# Fitting a helical minibinder to a carboxymuconolactone decarboxylase family protein

A surface that mixes nonpolar side chains with polar groups poses a double problem: a binder must cover the nonpolar parts closely while making up for the hydrogen bonds that buried polar groups lose with water. The target here, a carboxymuconolactone decarboxylase family protein from Enterobacterales, spreads such a surface over several helices and their adjoining loops. The binder is a 66-residue minibinder with two helices.

Target sequence: MMTYLTLHTIETAPEASKALLQSSIDNFGWIPNQSAYMAESPALLSAYQYAHELFSHCSLNEQERAIVWITVGINNRCVYTVQAHRWIALHNGVPAELIWQLEYQPETLPPRLAALHAFTRTGLVRPNQETGLDM

Starting binder sequence: EDEEDEELQQLLQFILSPQDLVFAIFKVVRYFGDDDDDDVVKELLPIFRQFLEDSVEFLLRALDER

Modelled complex:
Amino acid sequence: MMTYLTLHTIETAPEASKALLQSSIDNFGWIPNQSAYMAESPALLSAYQYAHELFSHCSLNEQERAIVWITVGINNRCVYTVQAHRWIALHNGVPAELIWQLEYQPETLPPRLAALHAFTRTGLVRPNQETGLDM
Amino acid sequence: EDEEDEELQQLLQFILSPQDLVFAIFKVVRYFGDDDDDDVVKELLPIFRQFLEDSVEFLLRALDER
Repeated sequence: MMTYLTLHTIETAPEASKALLQSSIDNFGWIPNQSAYMAESPALLSAYQYAHELFSHCSLNEQERAIVWITVGINNRCVYTVQAHRWIALHNGVPAELIWQLEYQPETLPPRLAALHAFTRTGLVRPNQETGLDM
Repeated sequence: EDEEDEELQQLLQFILSPQDLVFAIFKVVRYFGDDDDDDVVKELLPIFRQFLEDSVEFLLRALDER
């Protein structure tokens, strides 16, 4: 047994996940690998997509949201996540210089963005530091 | 073996990375957002809780089915 996860397509996915995966195609033009894997659990994929939708309606702007997405990917050392969110950020108009600063010289970010980056990182210590907020 | 360890790390990466992102979204909106985000925060809290529970269940099922 070589893998724990199935990389789903719309055809292979559980019925309840098919519309969620179609939504990814409608919004991005493709199905990100994380969504394709999460499709095995429709509830998980649905919650993930809804969290992103809610985030898109908050007061943070595109640059600030990109800081959050990319910082999480860097912290978890997930090359795929960082590349996917860099692509999205660039297409949404986030300056490439800002993304480069975030990846290589985060201390040079403007003060609010630097604070956001640092705050985003501080709660991501695996496995247990931020689970207390759920309690 | 080394191959089995690598597959487990891939599973953890694909389960735990989305969990960290959903949590980061929740805390950032709560603490860096403004007062207009109160409704967003109220909607995010149950989503984060559901995501944590479902992520753990999914991980355990994937490990059991090996």

All structures and binding outcomes described here are computed rather than measured. Each candidate is made from the best design so far, called the parent sequence, and its mutations are carried forward only if it ranks higher. Mutations always refer to the binder.

## The polar flank of helix 1 and the start of helix 2

The first candidate changes Ser17 to Glu. Benchmarked against the starting sequence, it ranks higher for predicted binding. Serine, on helix 1, hydrogen bonds to target Asn76. The longer glutamate bonds to target Gln34 instead and lies against Val72, Asn76 and Thr81, so its advantage plausibly comes from reaching across more of the site. Glu17 is carried forward.

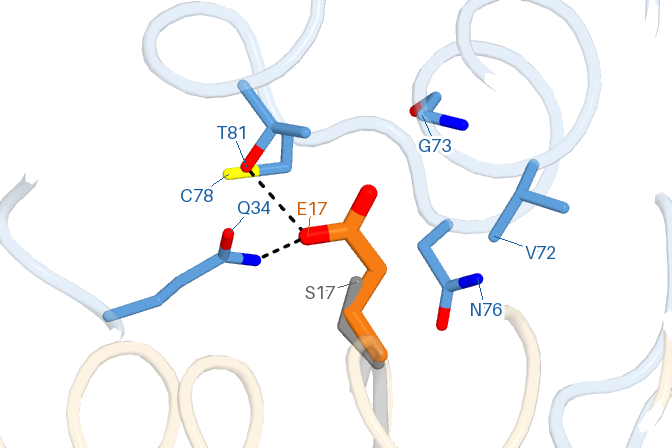
Ser17 to Glu, with the old side chain in gray, the new one in orange, and target residues including Gln34, Val72, Asn76 and Thr81 in blue. Only one of the repeated predictions is pictured each time, with dashes for its possible hydrogen bonds; the text goes by what most predictions agree on, which may be fewer bonds.

The binder bearing Val40 to His is predicted to underperform the parent sequence. Valine, early in helix 2, rests against target Leu54 and Cys58, whereas histidine keeps only Leu54. A flat, polar ring probably suits this nonpolar patch less well than a branched hydrocarbon.

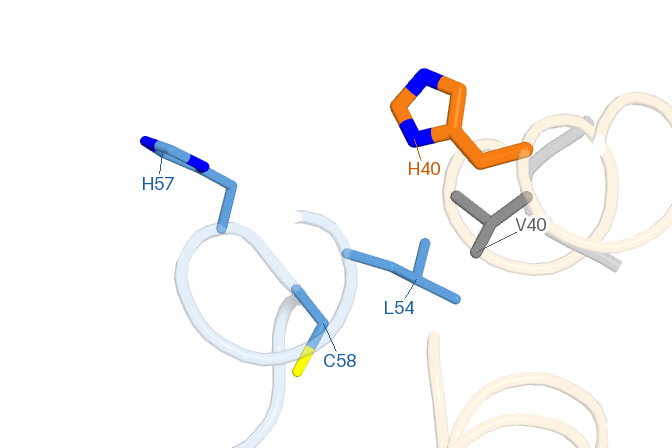
Val40 to His beside target Leu54, His57 and Cys58.

Gln13 to Ser is computed to be binding-neutral. Glutamine hydrogen bonds to the backbone of target Asn76 and touches Cys78, while serine makes no lasting contact. Those interactions evidently add little, perhaps because water offers an equally good hydrogen bond. The parent sequence keeps Gln13.

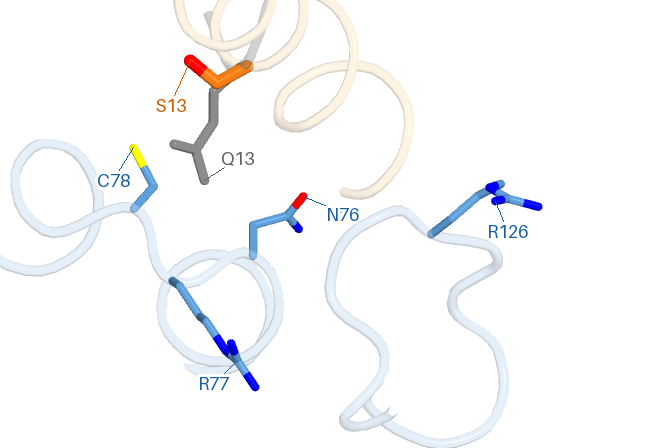
Gln13 to Ser near target Asn76, Arg77 and Cys78.

## The nonpolar faces of both helices

The next candidate combines Leu21 to Arg, Ile25 to Val and Leu44 to Gln, and its modelled engagement of the target wanes. Binder Leu21 sits among target Tyr48, Trp69 and Val72. Arginine loses Tyr48, although it hydrogen bonds to target Thr81 and the Trp69 backbone. Val25 keeps target Phe55 and adds Trp69, while Gln44 trades target Ala51 and Leu54 for Tyr50. Burying polar groups may cost more than the new bonds repay, but no single mutation is isolated.

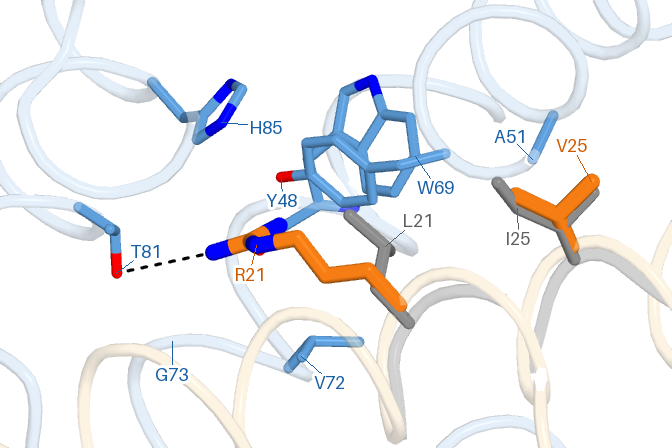
Leu21 to Arg and Ile25 to Val among target Tyr48, Trp69, Val72 and Thr81.

Compared with the parent sequence, the variant with Leu21 to Ala, Phe23 to Met and Phe58 to Met ranks lower for predicted binding. Ala21 scarcely reaches target Tyr48, Trp69 and Val72, and Met23 only brushes target Gly123, where the ring had rested. Met58 retains target Glu40 but loses Leu5 and Leu44. Contact thins at every mutated position, so any of them could contribute.

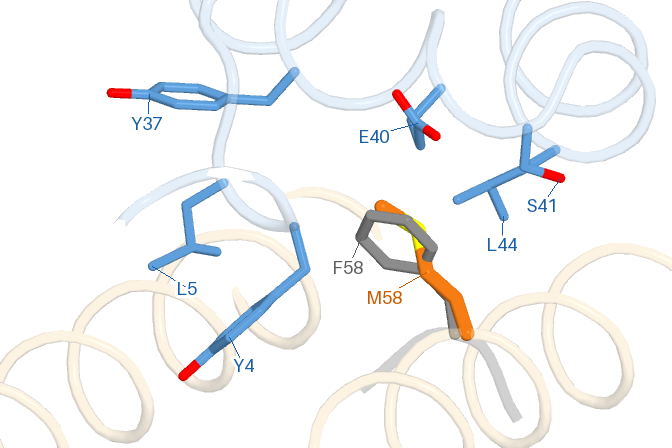
Phe58 to Met near target Leu5, Glu40 and Leu44.

A binder bearing Gln13 to Ser, Phe32 to His and Glu43 to Phe is predicted to underperform the parent sequence by a wide margin. Ser13 again loses its contacts, but that was harmless alone, which points toward the other mutations. His32 keeps target Leu116 and Phe119 while losing Ala115, and brings polarity to a nonpolar patch. Phe43 still meets target Leu54 but cannot make glutamate's hydrogen bond to Tyr50.

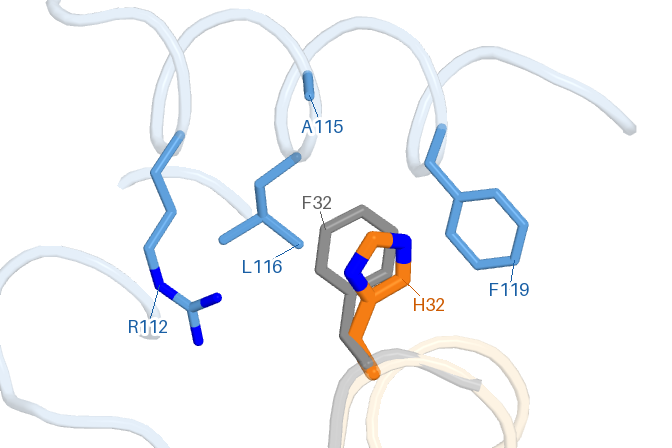
Phe32 to His beside target Arg112, Ala115, Leu116 and Phe119.

Val28 to Met is a large loss for predicted binding. Valine nestles among target Val68, Leu116 and Phe119. The methionine variant cannot be placed reliably on the target, so its contacts are unknown. A reasonable inference is that this pocket has no room for the longer side chain.

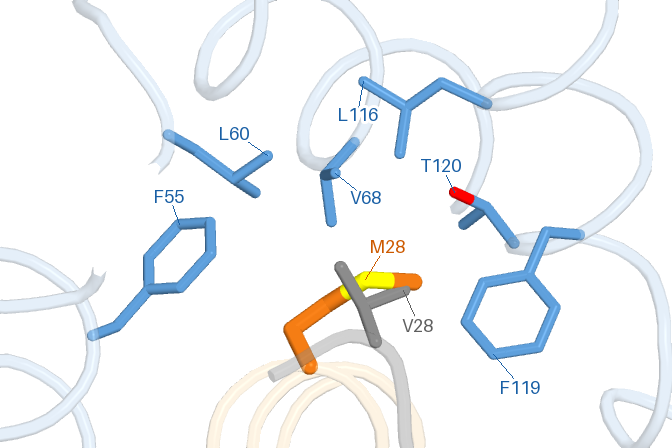
Val28 to Met with target Val68, Leu116 and Phe119.

With the mutation Leu44 to Val, modelled engagement of the target weakens. The binder's leucine spans target Ala51 and Leu54, but valine reaches only Leu54. Since valine is also nonpolar, its shorter reach is a likely cause, and its lower preference for helices may add to the cost.

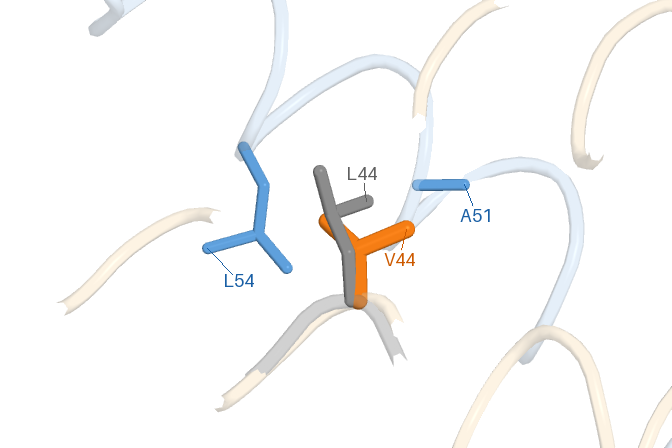
Binder Leu44 to Val opposite target Ala51 and Leu54.

## The rim and the middle of helix 1

Benchmarked against the parent sequence, the candidate with Gln13 to Glu and Val40 to Ile ranks higher for computed binding. Glu13 gives up the backbone hydrogen bond to target Asn76, keeps Cys78 and adds Tyr80. Ile40 preserves contact with target Leu54 and Cys58 and extends to His57. A larger aliphatic group may suit the patch where histidine fared poorly, although the credit cannot be divided. Both mutations are carried forward.

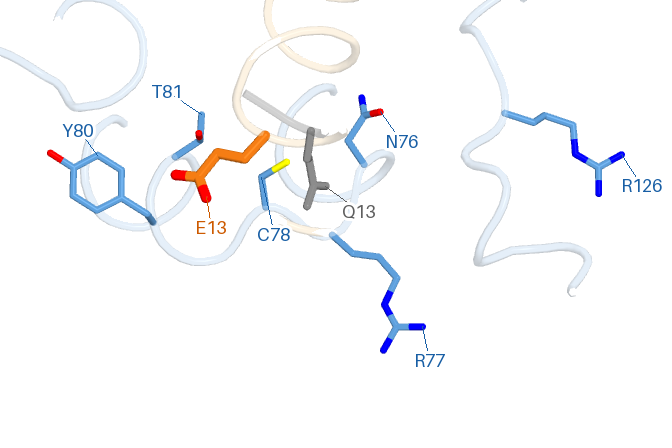
Gln13 to Glu near target Asn76, Cys78 and Tyr80.

The binder bearing Leu11 to Met and Ala24 to Ser is predicted to perform like the parent sequence. Met11 reaches target Leu5, where the parent's leucine has no stable contact. Ser24, like alanine, only grazes target Val68, Val72, Thr120 and Leu124. The added contact brings no net benefit, and the parent sequence stands.

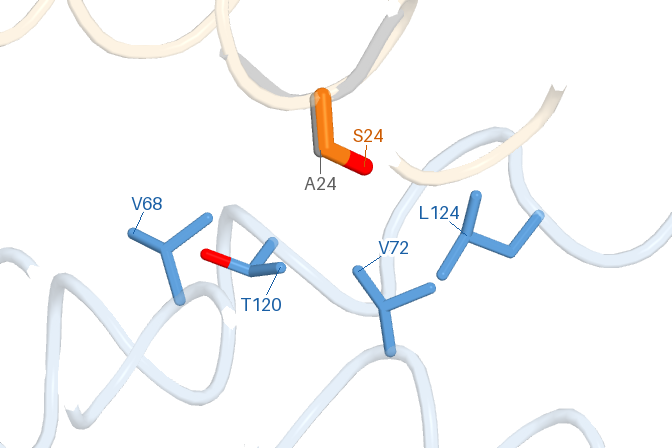
Ala24 to Ser among target Val68, Val72, Thr120 and Leu124.

Together, Leu16 to Gln, Ala24 to Ser and Ala62 to Ile are a gain for predicted binding. Gln16 settles against target Val125, which leucine only skimmed. Ser24 remains loosely engaged, and Ile62 lightly touches target Tyr4 and Glu40. Elsewhere, binder Phe14 gains target Met2 and binder Leu21 gains target His52, while other contacts lapse. These scattered shifts identify no clear cause. All three mutations enter the parent sequence.

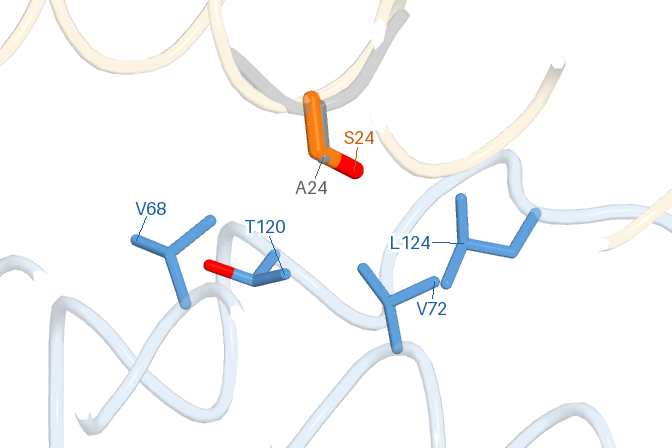
Ala24 to Ser in this candidate, with target Val68, Val72, Thr120 and Leu124.

Modelled engagement of the target by the Pro18 to Val variant persists essentially unchanged. Proline contacts target Met38 and Tyr48, and valine keeps both while adding Gln34. Although proline often distorts a helix, either compact nonpolar residue seems acceptable here. Pro18 stays.

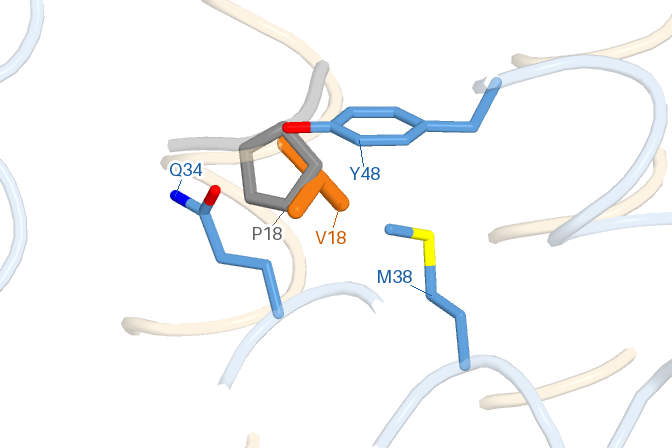
Pro18 to Val beside target Gln34, Met38 and Tyr48.

## The middle of helix 2 and the binder's tail

Set against the parent sequence, the candidate with Glu43 to Ala and Phe51 to Leu ranks far lower for predicted binding. Ala43 still touches target Leu54 but loses the hydrogen bond to Tyr50. Binder Phe51 spans target Met38, Leu44, Ala47 and Tyr48, whereas leucine misses Met38 and Tyr48. Either the missing bond or the smaller nonpolar surface could be responsible, or both.

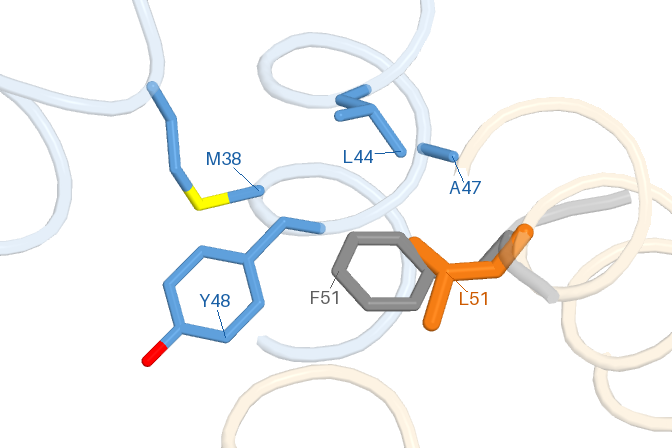
Phe51 to Leu among target Met38, Leu44, Ala47 and Tyr48.

The binder bearing Glu13 to Arg and Arg66 to Pro is expected to underperform the parent sequence. Glu13 has no persistent contact in this parent, and Arg13 merely brushes target Asn76. At the C terminus, proline forfeits arginine's hydrogen bond and packing with target Tyr4. That is the more visible loss, but the charge reversal at position 13 may also matter.

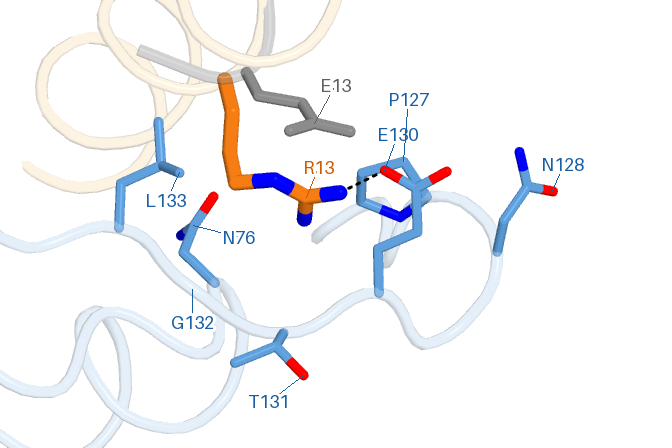
Glu13 to Arg near target Asn76, Pro127, Asn128 and Glu130.

## Around the target's Tyr48, Phe55 and Phe119

The combination of Glu7 to Ala, Val22 to Ile and Lys27 to Arg is a gain for computed binding. Ala7 keeps target Tyr4, and Ile22 presents a larger side chain to the same target Tyr48 and Ala51. Lys27 hydrogen bonds to the target backbone at Phe119, Thr120 and Thr122; arginine retains only the Phe119 bond and lies against Phe119 and Gly123. The contacts do not readily explain the improvement. All three mutations are carried forward.

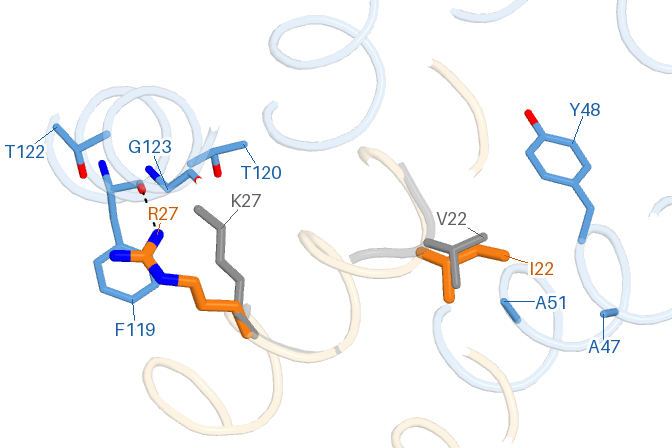
Lys27 to Arg and Val22 to Ile with target Tyr48, Ala51, Phe119 and Gly123.

With Phe51 to Pro, predicted engagement of the target wanes sharply. In this parent the ring contacts target Met38 and Leu44, whereas proline meets only Ala47. Proline also lacks the amide hydrogen needed in the middle of a helix, so it probably disturbs helix 2 as well as removing nonpolar surface.

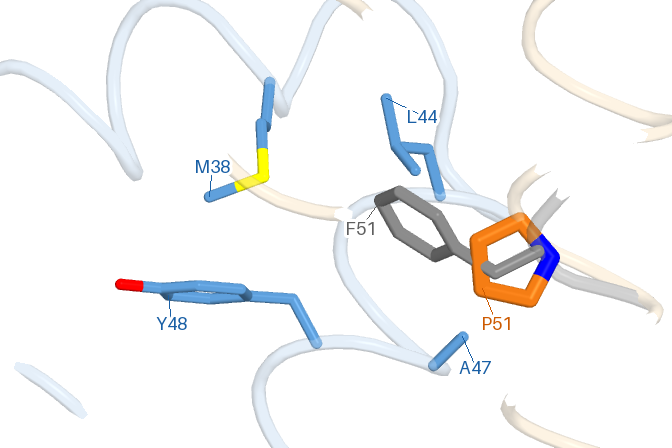
Phe51 to Pro beside target Met38, Leu44, Ala47 and Tyr48.

Benchmarked against the parent sequence, the variant with Glu4 to Gln, Val29 to Leu and Asp36 to Ile ranks far lower for modelled binding. Position 4 has no lasting contact either way. Leu29 keeps target Phe55 and Cys58 and adds Leu54, which Ile36 also grazes. Farther off, binder Glu17 loses target Val72 and Asn76 but bonds to Thr81. Extra bulk might shift the binder, or losing aspartate might unsettle the start of helix 2, but neither cause is established.

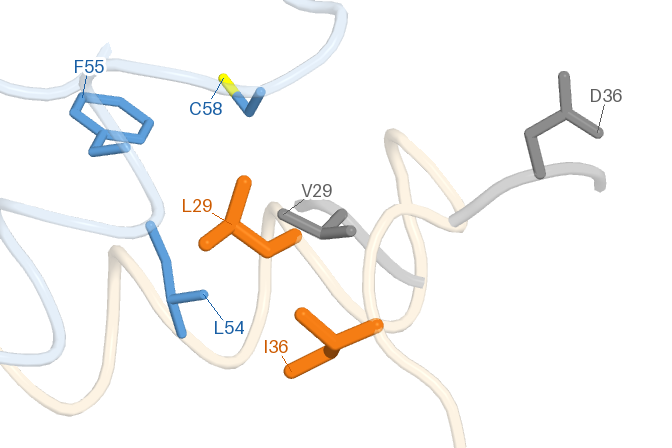
Val29 to Leu and Asp36 to Ile near target Leu54, Phe55 and Cys58.

The binder bearing Val28 to Ala is predicted to underperform the parent sequence. Valine's close contacts with target Val68, Leu116 and Phe119 give way to glancing ones with Leu60, Val68 and Leu116. Together with the methionine result, this suggests a pocket that selects by size, with underfilling less costly than overfilling.

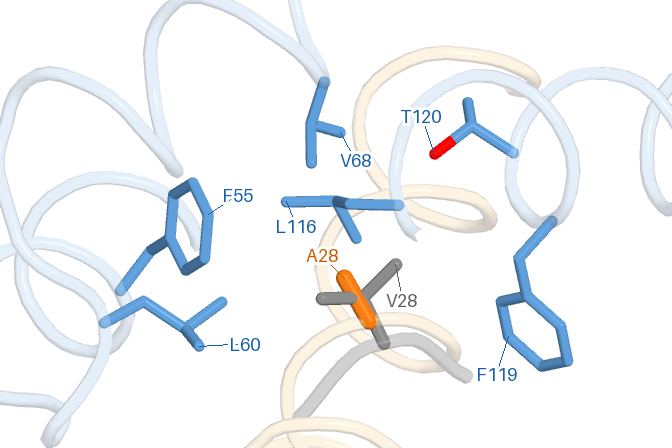
Val28 to Ala among target Leu60, Val68, Leu116 and Phe119.

Combining Val28 to Ala, Gln50 to Arg and Phe58 to Leu is a loss for predicted binding. Ala28 again sits loosely, and Arg50 only just reaches target Ala47. Leu58 keeps target Ser41 and Leu44 but loses Leu5 and Glu40. Because Ala28 alone gives a comparable outcome, this candidate says little about the other mutations.

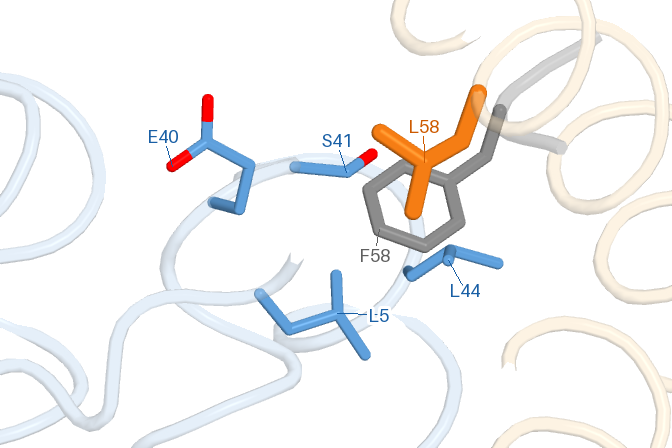
Phe58 to Leu near target Leu5, Glu40, Ser41 and Leu44.

## The whole interface

The best design carries Glu7 to Ala, Gln13 to Glu, Leu16 to Gln, Ser17 to Glu, Val22 to Ile, Ala24 to Ser, Lys27 to Arg, Val40 to Ile and Ala62 to Ile. It ranks far above the starting sequence for predicted binding, and its interface is modelled with confidence.

Final binder sequence: EDEEDEALQQLLEFIQEPQDLIFSIFRVVRYFGDDDDDDIVKELLPIFRQFLEDSVEFLLRILDER

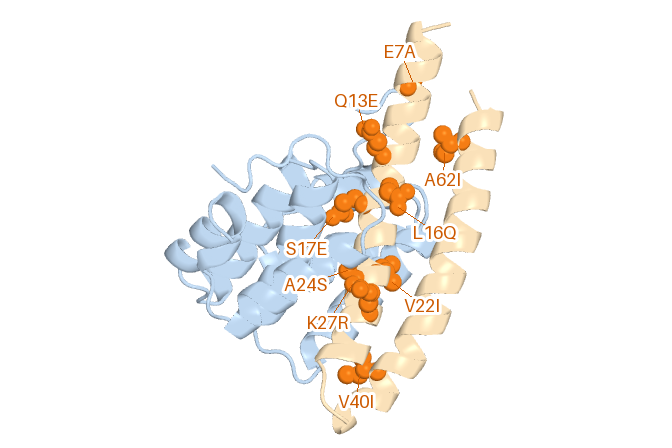
The final complex, with the target in pale blue, the binder in pale orange and side chains that differ from the start as orange spheres.

The predictions favor a nonpolar face, spread over both binder helices, whose side chains are matched to the target in size. Single mutations give the clearest support to valine at 28, leucine at 44 and an aliphatic residue at 40. Binder Leu21, Val29, Phe32, Phe51 and Phe58 extend this face, although their evidence comes from combined mutations or a disruptive proline. Binder Phe14 also makes broad contact but is untested.

Around that face, the predictions favor glutamate over serine at binder position 17, where it lies against target Val72, Asn76 and Thr81. They are also consistent with keeping binder Glu43 for its bond to target Tyr50, and binder Arg66 against target Tyr4. Positions 13 and 18 tolerate some change. The predictions disfavor methionine or alanine at 28, histidine at 40, valine at 44 and proline at 51, and, less certainly, polar replacements at 21, 32 and 44.